Engineer: The target is an AraC effector-binding domain-containing protein, or possibly one domain of it: MVDGPRIVSKPASHYVGIRVVTPFRGMFAVRDKLMNELYAWLDRRSVPDIGPTFFRLHVIDMDGPMDVEVGVVTQEALEGDDRVRAGVLPAGRYAGLTYVNHARRANRTLLEWVRDNGITFDRWDGAAGDHFACRYEAYLTDPRSERMKTKWRVELNILLADDSA

The starting antibody Fv, numbered sequentially along each chain, is: VH: EVKLVESGGGLVQPGGSLSLSCAASGFDFSSYYMTWVRQPPGKALEWLALIQDPDFGETTEYSASVKGRFTISRDNSQSILYLQMNALRAEDSATYYCTRSESEDYYLDYWGQGTTLTVSS VL: DIQMTQSPASLSVSVGETVTITCRATKNVDFYLAWYQQKQGRSPQLLVYAAKYLDDGVPSRFSGSGSGTQFSLRINSLQSEDFGNYYCQHYDYAPFTFGGGTKLEIK

Computed backbone of the complex, before any changes:
């Protein structure tokens, strides 16, 4: 783990991404396939993305389908198509940390830290599962230039609920 | 159809060495983590060693019972998993299973038939 | 290292009964818990992953539950093909230790 849990204010970020509903089993293989599909799309259109590449979890349902998205941050809003769509990572306060390797330990550390500090995510329970306004991991090391996943610097980000205070 | 076929088991004297292999077919071997698990006769399963796929640098993990004596390795071009076993002891006598898991997961979704090692004088 | 304690060690039951097997971890493993079935003379097979997801082809009479340090496998309306050994395993971080097993025998 490179940087421990903290709260960071972030501006909104524009991106293009591919969003799918997929079972929890095999989800990471789907992520990798979507990354490659998205990179090919960017190359064909000569899109000057600024990165990072990220993996966003919109709905988590361990019993059913996950609603997930692979995206790349862009400098400005871009027109997508039926498959690759424009989106926004919302502005707000995020709980997050940065890690290299050992993703499961990193995720647990963040979630335990948030729980132990009484911090509330912008999330809700719905019919399709556990919904998050914005939960993603950003690959600060570009997957296109570093294939070794154990060397990736990864930033976890989970949007917090607004406090009236 | 996913297949995992272990071979190389047999009878070995204490202090000896033996190499096990596991031939994999029916899936993209290079996209999977591979694991060895053993089971002494009439006893519980024991996790031994794991090797990650190439995208994770083929990083290895070992149980304390075999660390320093056993070496897990893989030949991705031939789809073969190996276990080199040195300094064998009577308590290493077991059926050895080859098994796999998806990248970034560690539950063992397919198991081979096993190969049996007996270490006795 | 995380140790897994499984209970009961053995259980003698009749077809049609409901059985619960428990598994306890010495440290929090979140939902990273799997269950395996091993029939007499055969290799283990995955039943449950992530504490509660059934593997493909596993009958719905099986169900997994729990998180953190306490987990259960329930078999409703036991069938003759369900007899054998059952193992839990955490897969949080290495070493990925197994429980001691539960032998399920016909009464």
């Amino acid at each position: 783990m490179v940087d421990g849990p903290r709260i960071v204010s972030k501006p909104a970020s524009h991106y293009v991404g591919i969003r799918v509903v997929t079972p929890f089993r095999g989800m990471f293989a789907v992520r990798d396939k979507l990354m490659n599909e998205l990179y090919a799309w960017l190359d064909r259109r000569s899109v000057p993305d600024i990165g990072p590449t990220f993996f966003r979890l919109h709905v988590i349902d361990m019993d059913g389908p996950m609603d997930v998205e692979v995206g790349v941050v862009t400098q400005e809003a871009l027109e997508g198509d039926d498959r690759v769509r424009a989106g926004v990572l919302p502005a707000g306060r995020y709980a997050g940390l940065t890690y290299v390797n050992h993703a499961r330990r990193a995720n647990r550390t963040l979630l335990e830290w948030v729980r132990d500090n009484g911090i509330t995510f912008d999330r809700w329970d719905g019919a399709a599962g556990d919904h998050f306004a914005c939960r993603y991991e950003a690959y600060l090391t570009d997957p296109r230039s570093e294939r070794m996943k154990t060397k990736w610097r990864v930033e976890l980000n989970i949007l917090l609920a607004d406090d009236s205070a | 159809e996913v297949k995992l076929v272990e071979s190389g088991g047999g009878l070995v004297q204490p202090g000896g060495s033996l190499s096990l292999s596991c031939a994999a077919s029916g899936f993209d071997f290079s996209s999977y983590y591979m694991t060895w698990v053993r089971q002494p006769p009439g006893k519980a399963l024991e996790w031994l060693a794991l090797i990650q796929d190439p995208d994770f640098g083929e990083t290895t993990e070992y149980s304390a019972s075999v660390k320093g004596r056993f070496t897990i390795s893989r030949d991705n071009s031939q789809s073969i998993l190996y276990l080199q076993m040195n300094a064998l002891r009577a308590e290493d006598s077991a059926t050895y299973y080859c098994t796999r898991s998806e990248s970034e997961d560690y539950y063992l979704d397919y198991w081979g038939q096993g190969t049996t090692l007996t270490v006795s004088s | 290292d995380i140790q897994m304690t499984q209970s009961p060690a053995s259980l003698s039951v009749s077809v049609g009964e409901t059985v619960t097997i428990t598994c306890r971890a010495t440290k929090n493993v979140d939902f990273y818990l799997a269950w395996y079935q091993q029939k007499q003379g055969r290799s283990p097979q995955l039943l449950v992953y992530a504490a509660k997801y059934l593997d493909d082809g596993v009958p719905s009479r099986f169900s997994g539950s729990g998180s953190g340090t306490q987990f259960s496998l329930r078999i409703n309306s036991l069938q003759s093909e369900d007899f054998g050994n059952y193992y839990c395993q955490h897969y949080d971080y290495a070493p990925f230790t197994f429980g001691g097993g539960t032998k399920l025998e016909i009464k």

Analyst: All structures and binding outcomes here are computed predictions, not measurements.

Engineer: The first round puts leucine in place of VL Tyr53, in CDR-L2. Is that worth synthesizing if I want tighter binding?

Analyst: Yes, likely worth it: predicted binding improves greatly, and this becomes the reference. The starting design has no reliable docked position, whereas Leu53 rests against the target's loop residues Met62 and Asp63. A compact hydrophobic side chain may fit beside the methionine better than a long phenol, though there are no earlier contacts to compare.

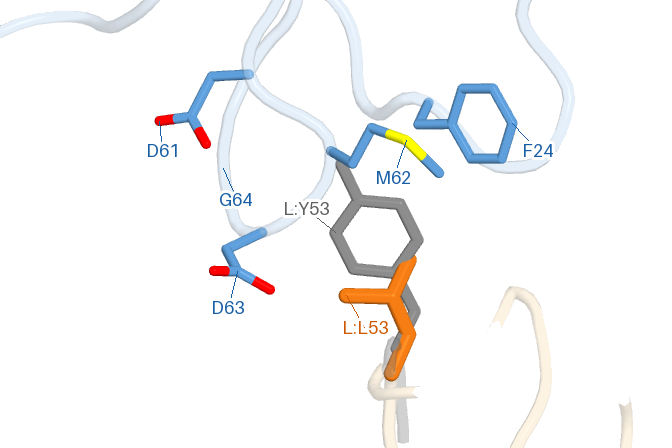
Leucine (orange) in place of VL Tyr53 (gray), with target residues in blue, including Phe24, Met62 and Asp63. Each close-up shows one of several predicted models, with close polar atoms joined by dashes; the text goes by what most predictions agree on, which may be fewer bonds.

Engineer: Is binding better with asparagine in place of VL Asp92, in CDR-L3?

Analyst: No, it's predicted to be far worse. Asp92 forms a salt bridge with Arg108 on a target helix, and with asparagine the complex has no dependable pose. Asparagine keeps nearly the same shape, which points to the negative charge as what matters.

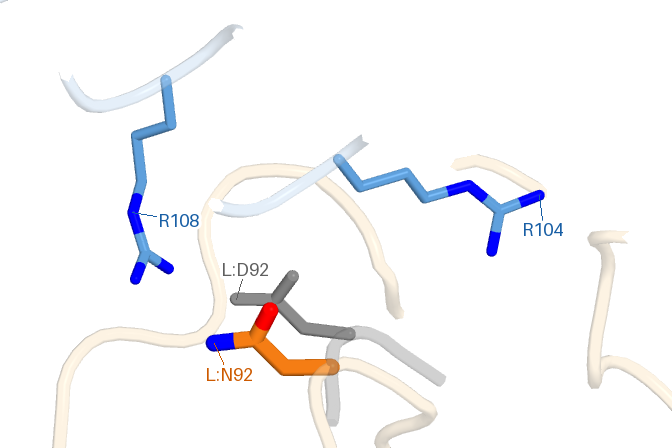
Asparagine in place of VL Asp92, with target Arg104 and Arg108.

Engineer: Rate leucine in place of that same VL Asp92.

Analyst: Very harmful, most likely. Again the model finds no convincing way to dock the binder. Leucine offers neither charge nor hydrogen bonding, so it presumably cannot replace the salt bridge to target Arg108.

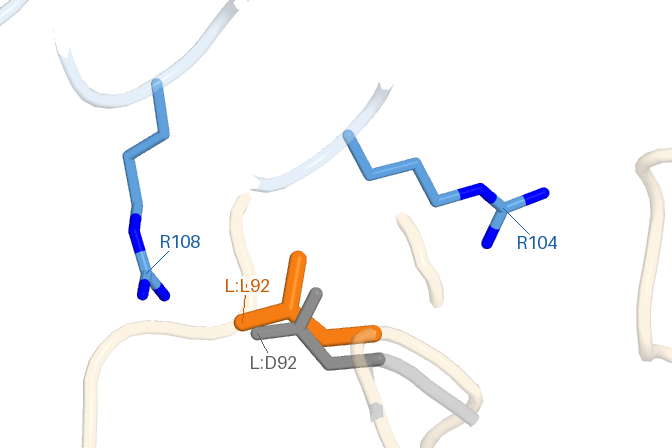
Leucine in place of VL Asp92, with target Arg104 and Arg108.

Engineer: Would the binder do better or worse with tyrosine in place of VH Asp109, in CDR-H3?

Analyst: Neither, predicted binding is similar, so the reference stays. Asp109 has a salt bridge with the target's loop residue Arg25, while tyrosine hydrogen-bonds to that arginine and lies against it. VH Glu102 also trades its polar bonds to target Arg25 and Gly26 for packing, and VL Tyr49 reaches target Phe24. The new contacts seem to offset the lost ones.

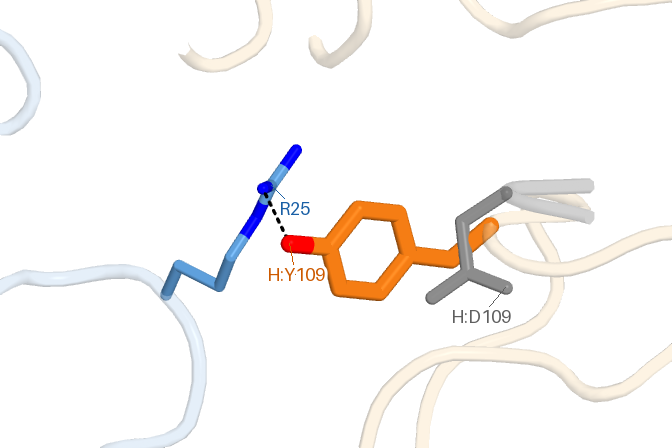
Tyrosine in place of VH Asp109, with target Arg25.

Engineer: Does asparagine in place of VL Asp55, in CDR-L2, outperform the reference?

Analyst: No, they are predicted to perform alike, and the swap isn't kept. A salt bridge to target Arg25 becomes a hydrogen bond, and VL Tyr49 gains contact with target Phe24. VH Glu102 and Asp109 also pair with Arg25, which may make this one charge dispensable.

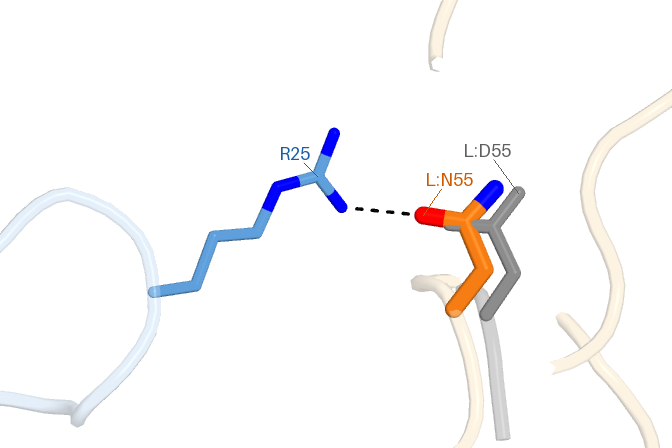
Asparagine in place of VL Asp55, with target Arg25.

Engineer: Is threonine in place of VH Phe56, in CDR-H2, worth making?

Analyst: No, it probably binds much worse. The phenyl ring covers target Lys149 and Thr150, but threonine reaches only Lys149, and neighbouring VH Asp55 stops packing on that lysine. VL Asn28 gains a hydrogen bond to target Glu112 and VL Asp30 packs against Arg108, yet these apparently cannot make up for the ring's broad surface.

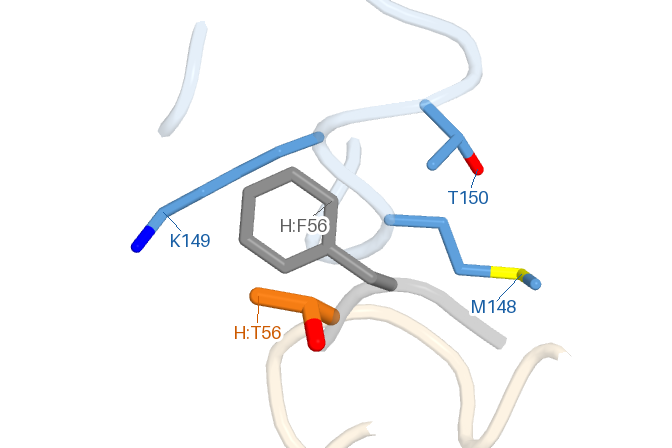
Threonine in place of VH Phe56, with target Met148, Lys149 and Thr150.

Engineer: Does leucine in place of VL Tyr91, in CDR-L3, improve binding?

Analyst: No, the prediction is far worse. The backbone hydrogen bond to target Arg104 survives, but the packing against it goes. Salt bridges from VH Asp105 to Arg104 and VH Glu102 to target Arg25 also disappear, despite some new contacts elsewhere. A flat aromatic ring likely suits the arginine better than a branched side chain.

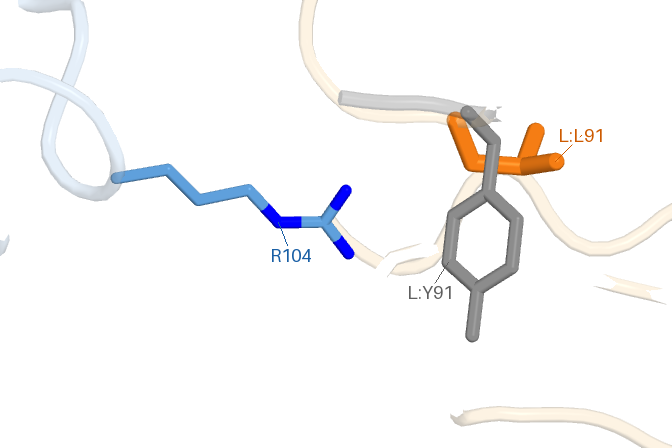
Leucine in place of VL Tyr91, with target Arg104.

Engineer: How do you rate aspartate in place of VH Glu102, in CDR-H3?

Analyst: Strongly harmful, by the prediction. Glutamate bridges to target Arg25 and hydrogen-bonds to the backbone of Gly26. The shorter aspartate keeps only the hydrogen bond, and VH Arg100 now sits close to Arg25, positive against positive. That repulsion may contribute, with the acid no longer placed to pair with the arginine.

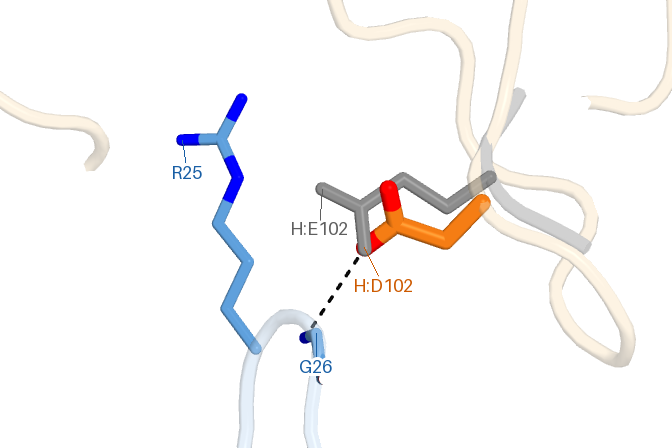
Aspartate in place of VH Glu102, with target Arg25 and Gly26.

Engineer: Better or worse with glutamate in place of VL Tyr32, in CDR-L1?

Analyst: Much worse, according to the model. Both residues pack against target Arg104, but glutamate makes no salt bridge there. Bridges from VL Asp30 to target Arg108 and VH Glu104 to target Lys149 are lost, although Glu104 also escapes a like-charge approach to target Asp32. The ring may help position the surrounding interface.

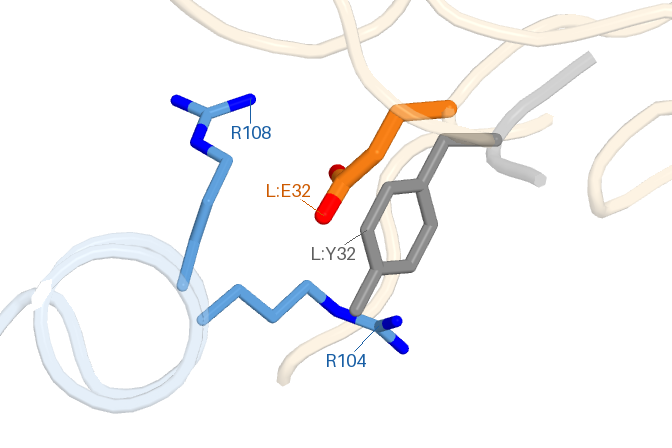
Glutamate in place of VL Tyr32, with target Arg104 and Arg108.

Engineer: Does tryptophan in place of VH Asp55, in CDR-H2, beat the reference?

Analyst: No, it is predicted to underperform badly. Asp55 lies against target Lys149, and their backbones share a hydrogen bond. With tryptophan the binder shifts its pose, and the new ring meets target Asn36 instead. The bulky indole probably cannot fit the close approach that aspartate allows.

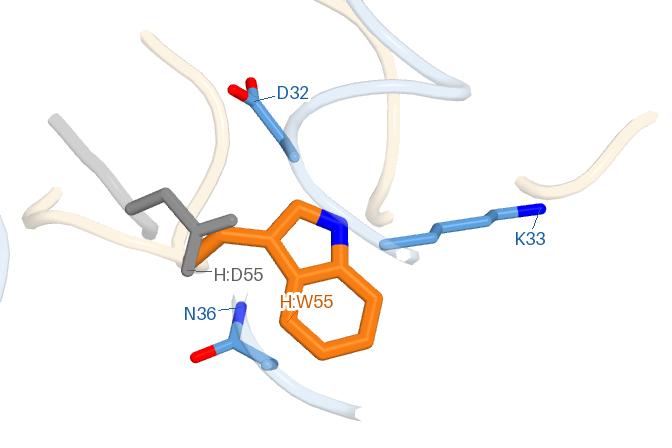
Tryptophan in place of VH Asp55, with the old binder laid onto the new pose and target Asp32, Lys33 and Asn36 drawn.

Engineer: Would proline in place of VH Asp105, in CDR-H3, be worth synthesizing?

Analyst: No, it probably binds far worse. Aspartate forms a salt bridge with target Arg104, and the proline variant has no trustworthy pose. Beyond removing that bridge, proline restricts the backbone and lacks an amide hydrogen, so it may distort the loop.

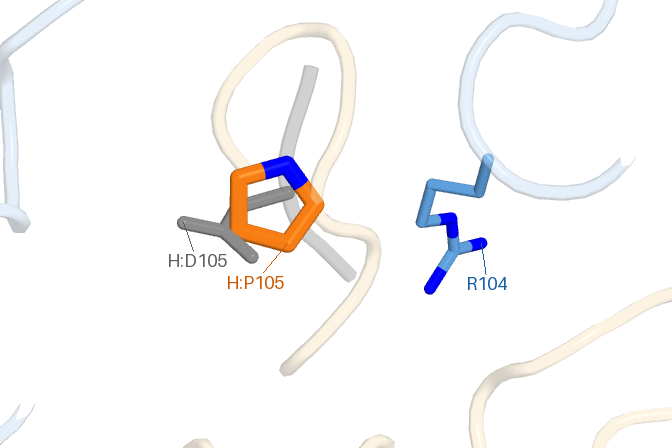
Proline in place of VH Asp105, with target Arg104.

Engineer: Is binding better with leucine in place of VH Glu102?

Analyst: Better, yes, in the prediction, and this becomes the reference. Leucine gives up the salt bridge to target Arg25 and the hydrogen bond to Gly26, and only grazes those residues. Meanwhile VL Leu53 gains packing on target Phe24, and VL Asp30 on Arg108. Leucine's own contacts don't explain the gain, but the binder may seat better without an acid here. It also suggests that aspartate's problem goes beyond the missing bridge.

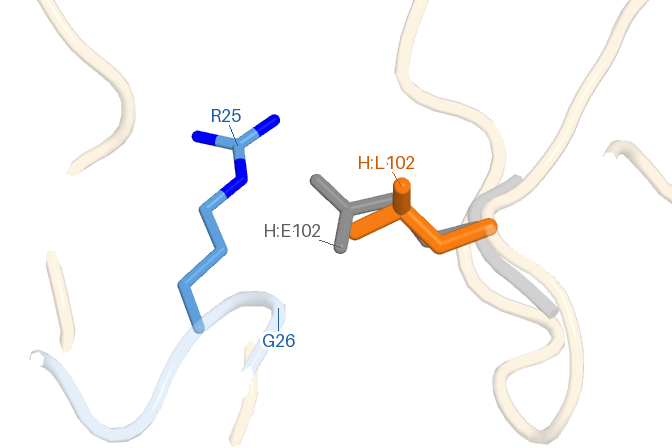
Leucine in place of VH Glu102, with target Arg25 and Gly26.

Engineer: Rate leucine in place of VL Phe31, in CDR-L1.

Analyst: Very harmful, most likely. Phenylalanine packs against target Phe24 and Met62, while leucine holds no consistent contact. VL Tyr49 picks up Phe24, but VH Glu104 loses its bridge to target Lys149. This hydrophobic patch seems to need the ring's reach and breadth.

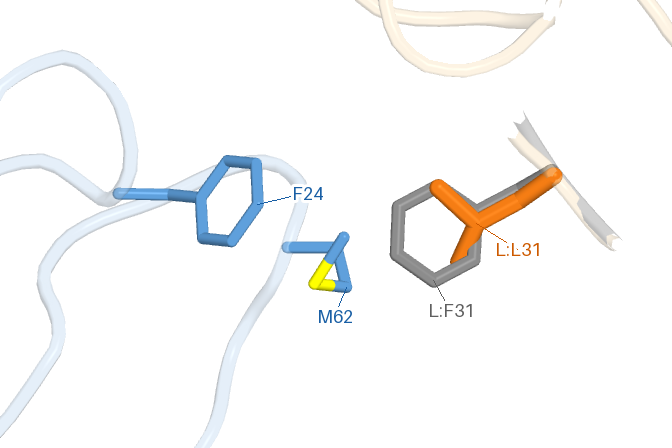
Leucine in place of VL Phe31, with target Phe24 and Met62.

Engineer: Would aspartate in place of VL Tyr32 bind better or worse?

Analyst: Far worse, the model suggests. Aspartate trades packing on target Arg104 for a salt bridge to it. However, VH Tyr106 loses its packing on that arginine, VL Tyr91 its backbone hydrogen bond to it, and VL Phe31 its contact with target Phe24. As with glutamate, a charge appears unable to replace the ring's support for other contacts.

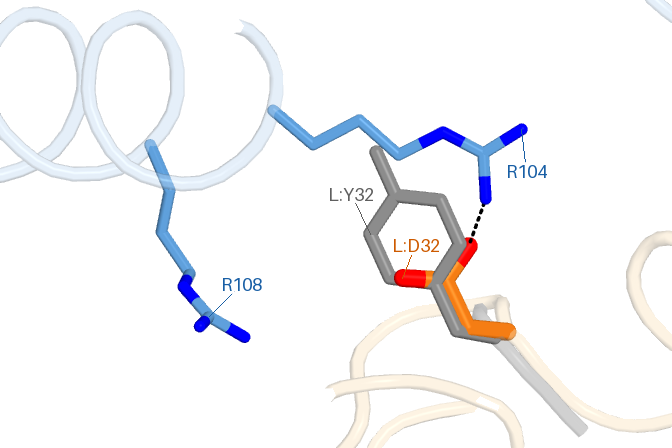
Aspartate in place of VL Tyr32, with target Arg104 and Arg108.

Engineer: Does glutamate in place of VH Asp105 outperform the reference?

Analyst: Yes, it is predicted to outperform, and it becomes the new reference. The salt bridge to target Arg104 gives way to a hydrogen bond with the backbone of target Gly26, and VH Tyr107 now packs against Arg25. The extra methylene plausibly lets it reach that loop. Since the bridge is dispensable, proline's result more likely reflects backbone strain.

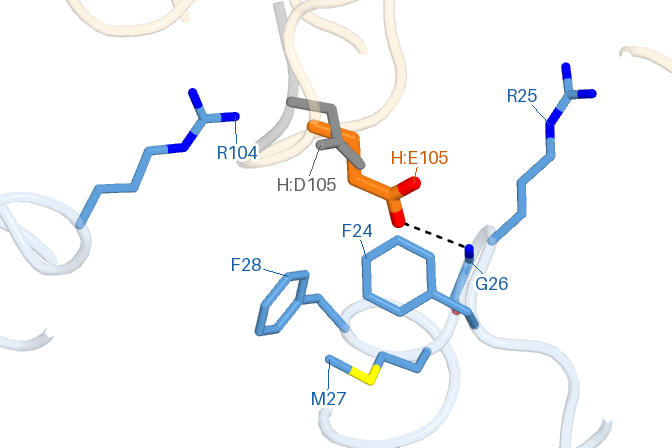
Glutamate in place of VH Asp105, with target Phe24 through Phe28 and Arg104.

Engineer: Is glycine in place of VL Asp92 worth making?

Analyst: No, expected binding is much weaker. Glycine makes a backbone hydrogen bond to target Arg104 but has no side chain to pair with Arg108. Together with asparagine and leucine, this argues that the position needs its negative charge.

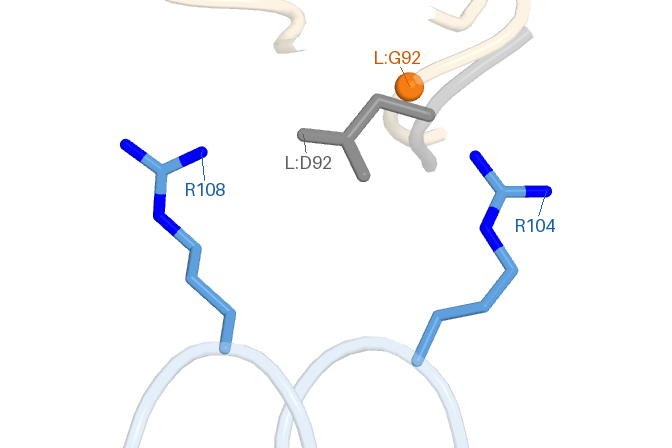
Glycine in place of VL Asp92, with target Arg104 and Arg108.

Engineer: Is binding better with arginine in place of VL Tyr49, in the framework?

Analyst: No, it's predicted to be far worse. Tyrosine packs against target Arg25. Arginine still does, but brings a like charge alongside, and VH Tyr107 loses its own contact with Arg25. Repulsion is the likely cause.

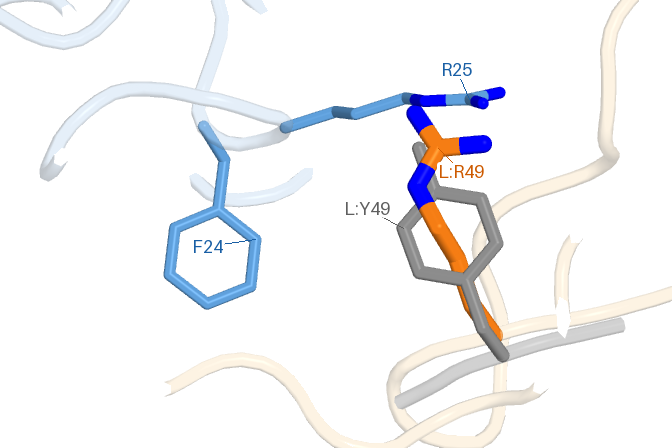
Arginine in place of VL Tyr49, with target Phe24 and Arg25.

Engineer: Which design is best overall?

Analyst: The one carrying VL Leu53, VH Leu102 and VH Glu105. It has a confidently modelled interface and is predicted to bind far better than the start. Its sequence is: VH: EVKLVESGGGLVQPGGSLSLSCAASGFDFSSYYMTWVRQPPGKALEWLALIQDPDFGETTEYSASVKGRFTISRDNSQSILYLQMNALRAEDSATYYCTRSLSEEYYLDYWGQGTTLTVSS VL: DIQMTQSPASLSVSVGETVTITCRATKNVDFYLAWYQQKQGRSPQLLVYAAKLLDDGVPSRFSGSGSGTQFSLRINSLQSEDFGNYYCQHYDYAPFTFGGGTKLEIK

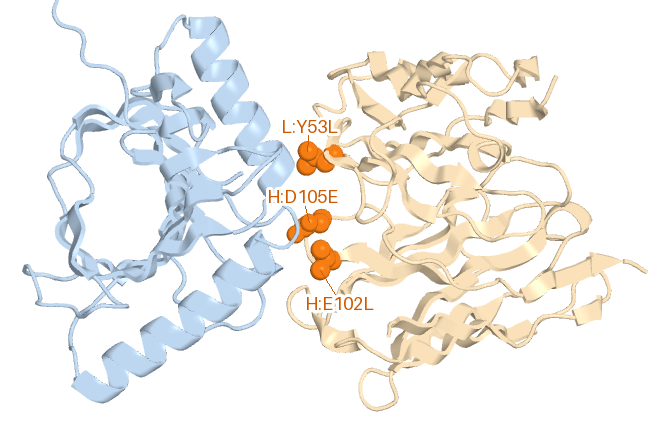
The whole final complex, with the target pale blue, the binder pale orange and side chains that differ from the start as orange spheres.

Engineer: So what does this target want from a binder?

Analyst: The predictions favor acids and aromatic rings arranged around its basic residues. Target Arg108 pairs with VL Asp30 and Asp92, and every replacement tried for Asp92 is costly. Target Arg104 favors rings, supplied by VL Tyr32, VL Tyr91 and VH Tyr106. Target Arg25 takes packing from VL Tyr49 and VH Tyr107 and salt bridges from VL Asp55 and VH Asp109, either of which tolerates the neutral hydrogen-bonding substitute tried.

The target's Phe24 and Met62 patch favors an aromatic at VL 31 and leucine at VL 53. Around target Arg147, Lys149 and Thr150, the model prefers the small VH Asp55 beside the broad VH Phe56. In CDR-H3, it favors leucine over either acid at 102, and glutamate at 105 to reach the target's Gly26 backbone, while Glu104 meets target Phe28 and Arg31.

The predictions argue against shrinking the contact rings or trading them for charges, putting a positive charge beside target Arg25, adding bulk at VH 55, and placing proline at VH 105. A salt bridge seems worth having only when the surrounding packing survives.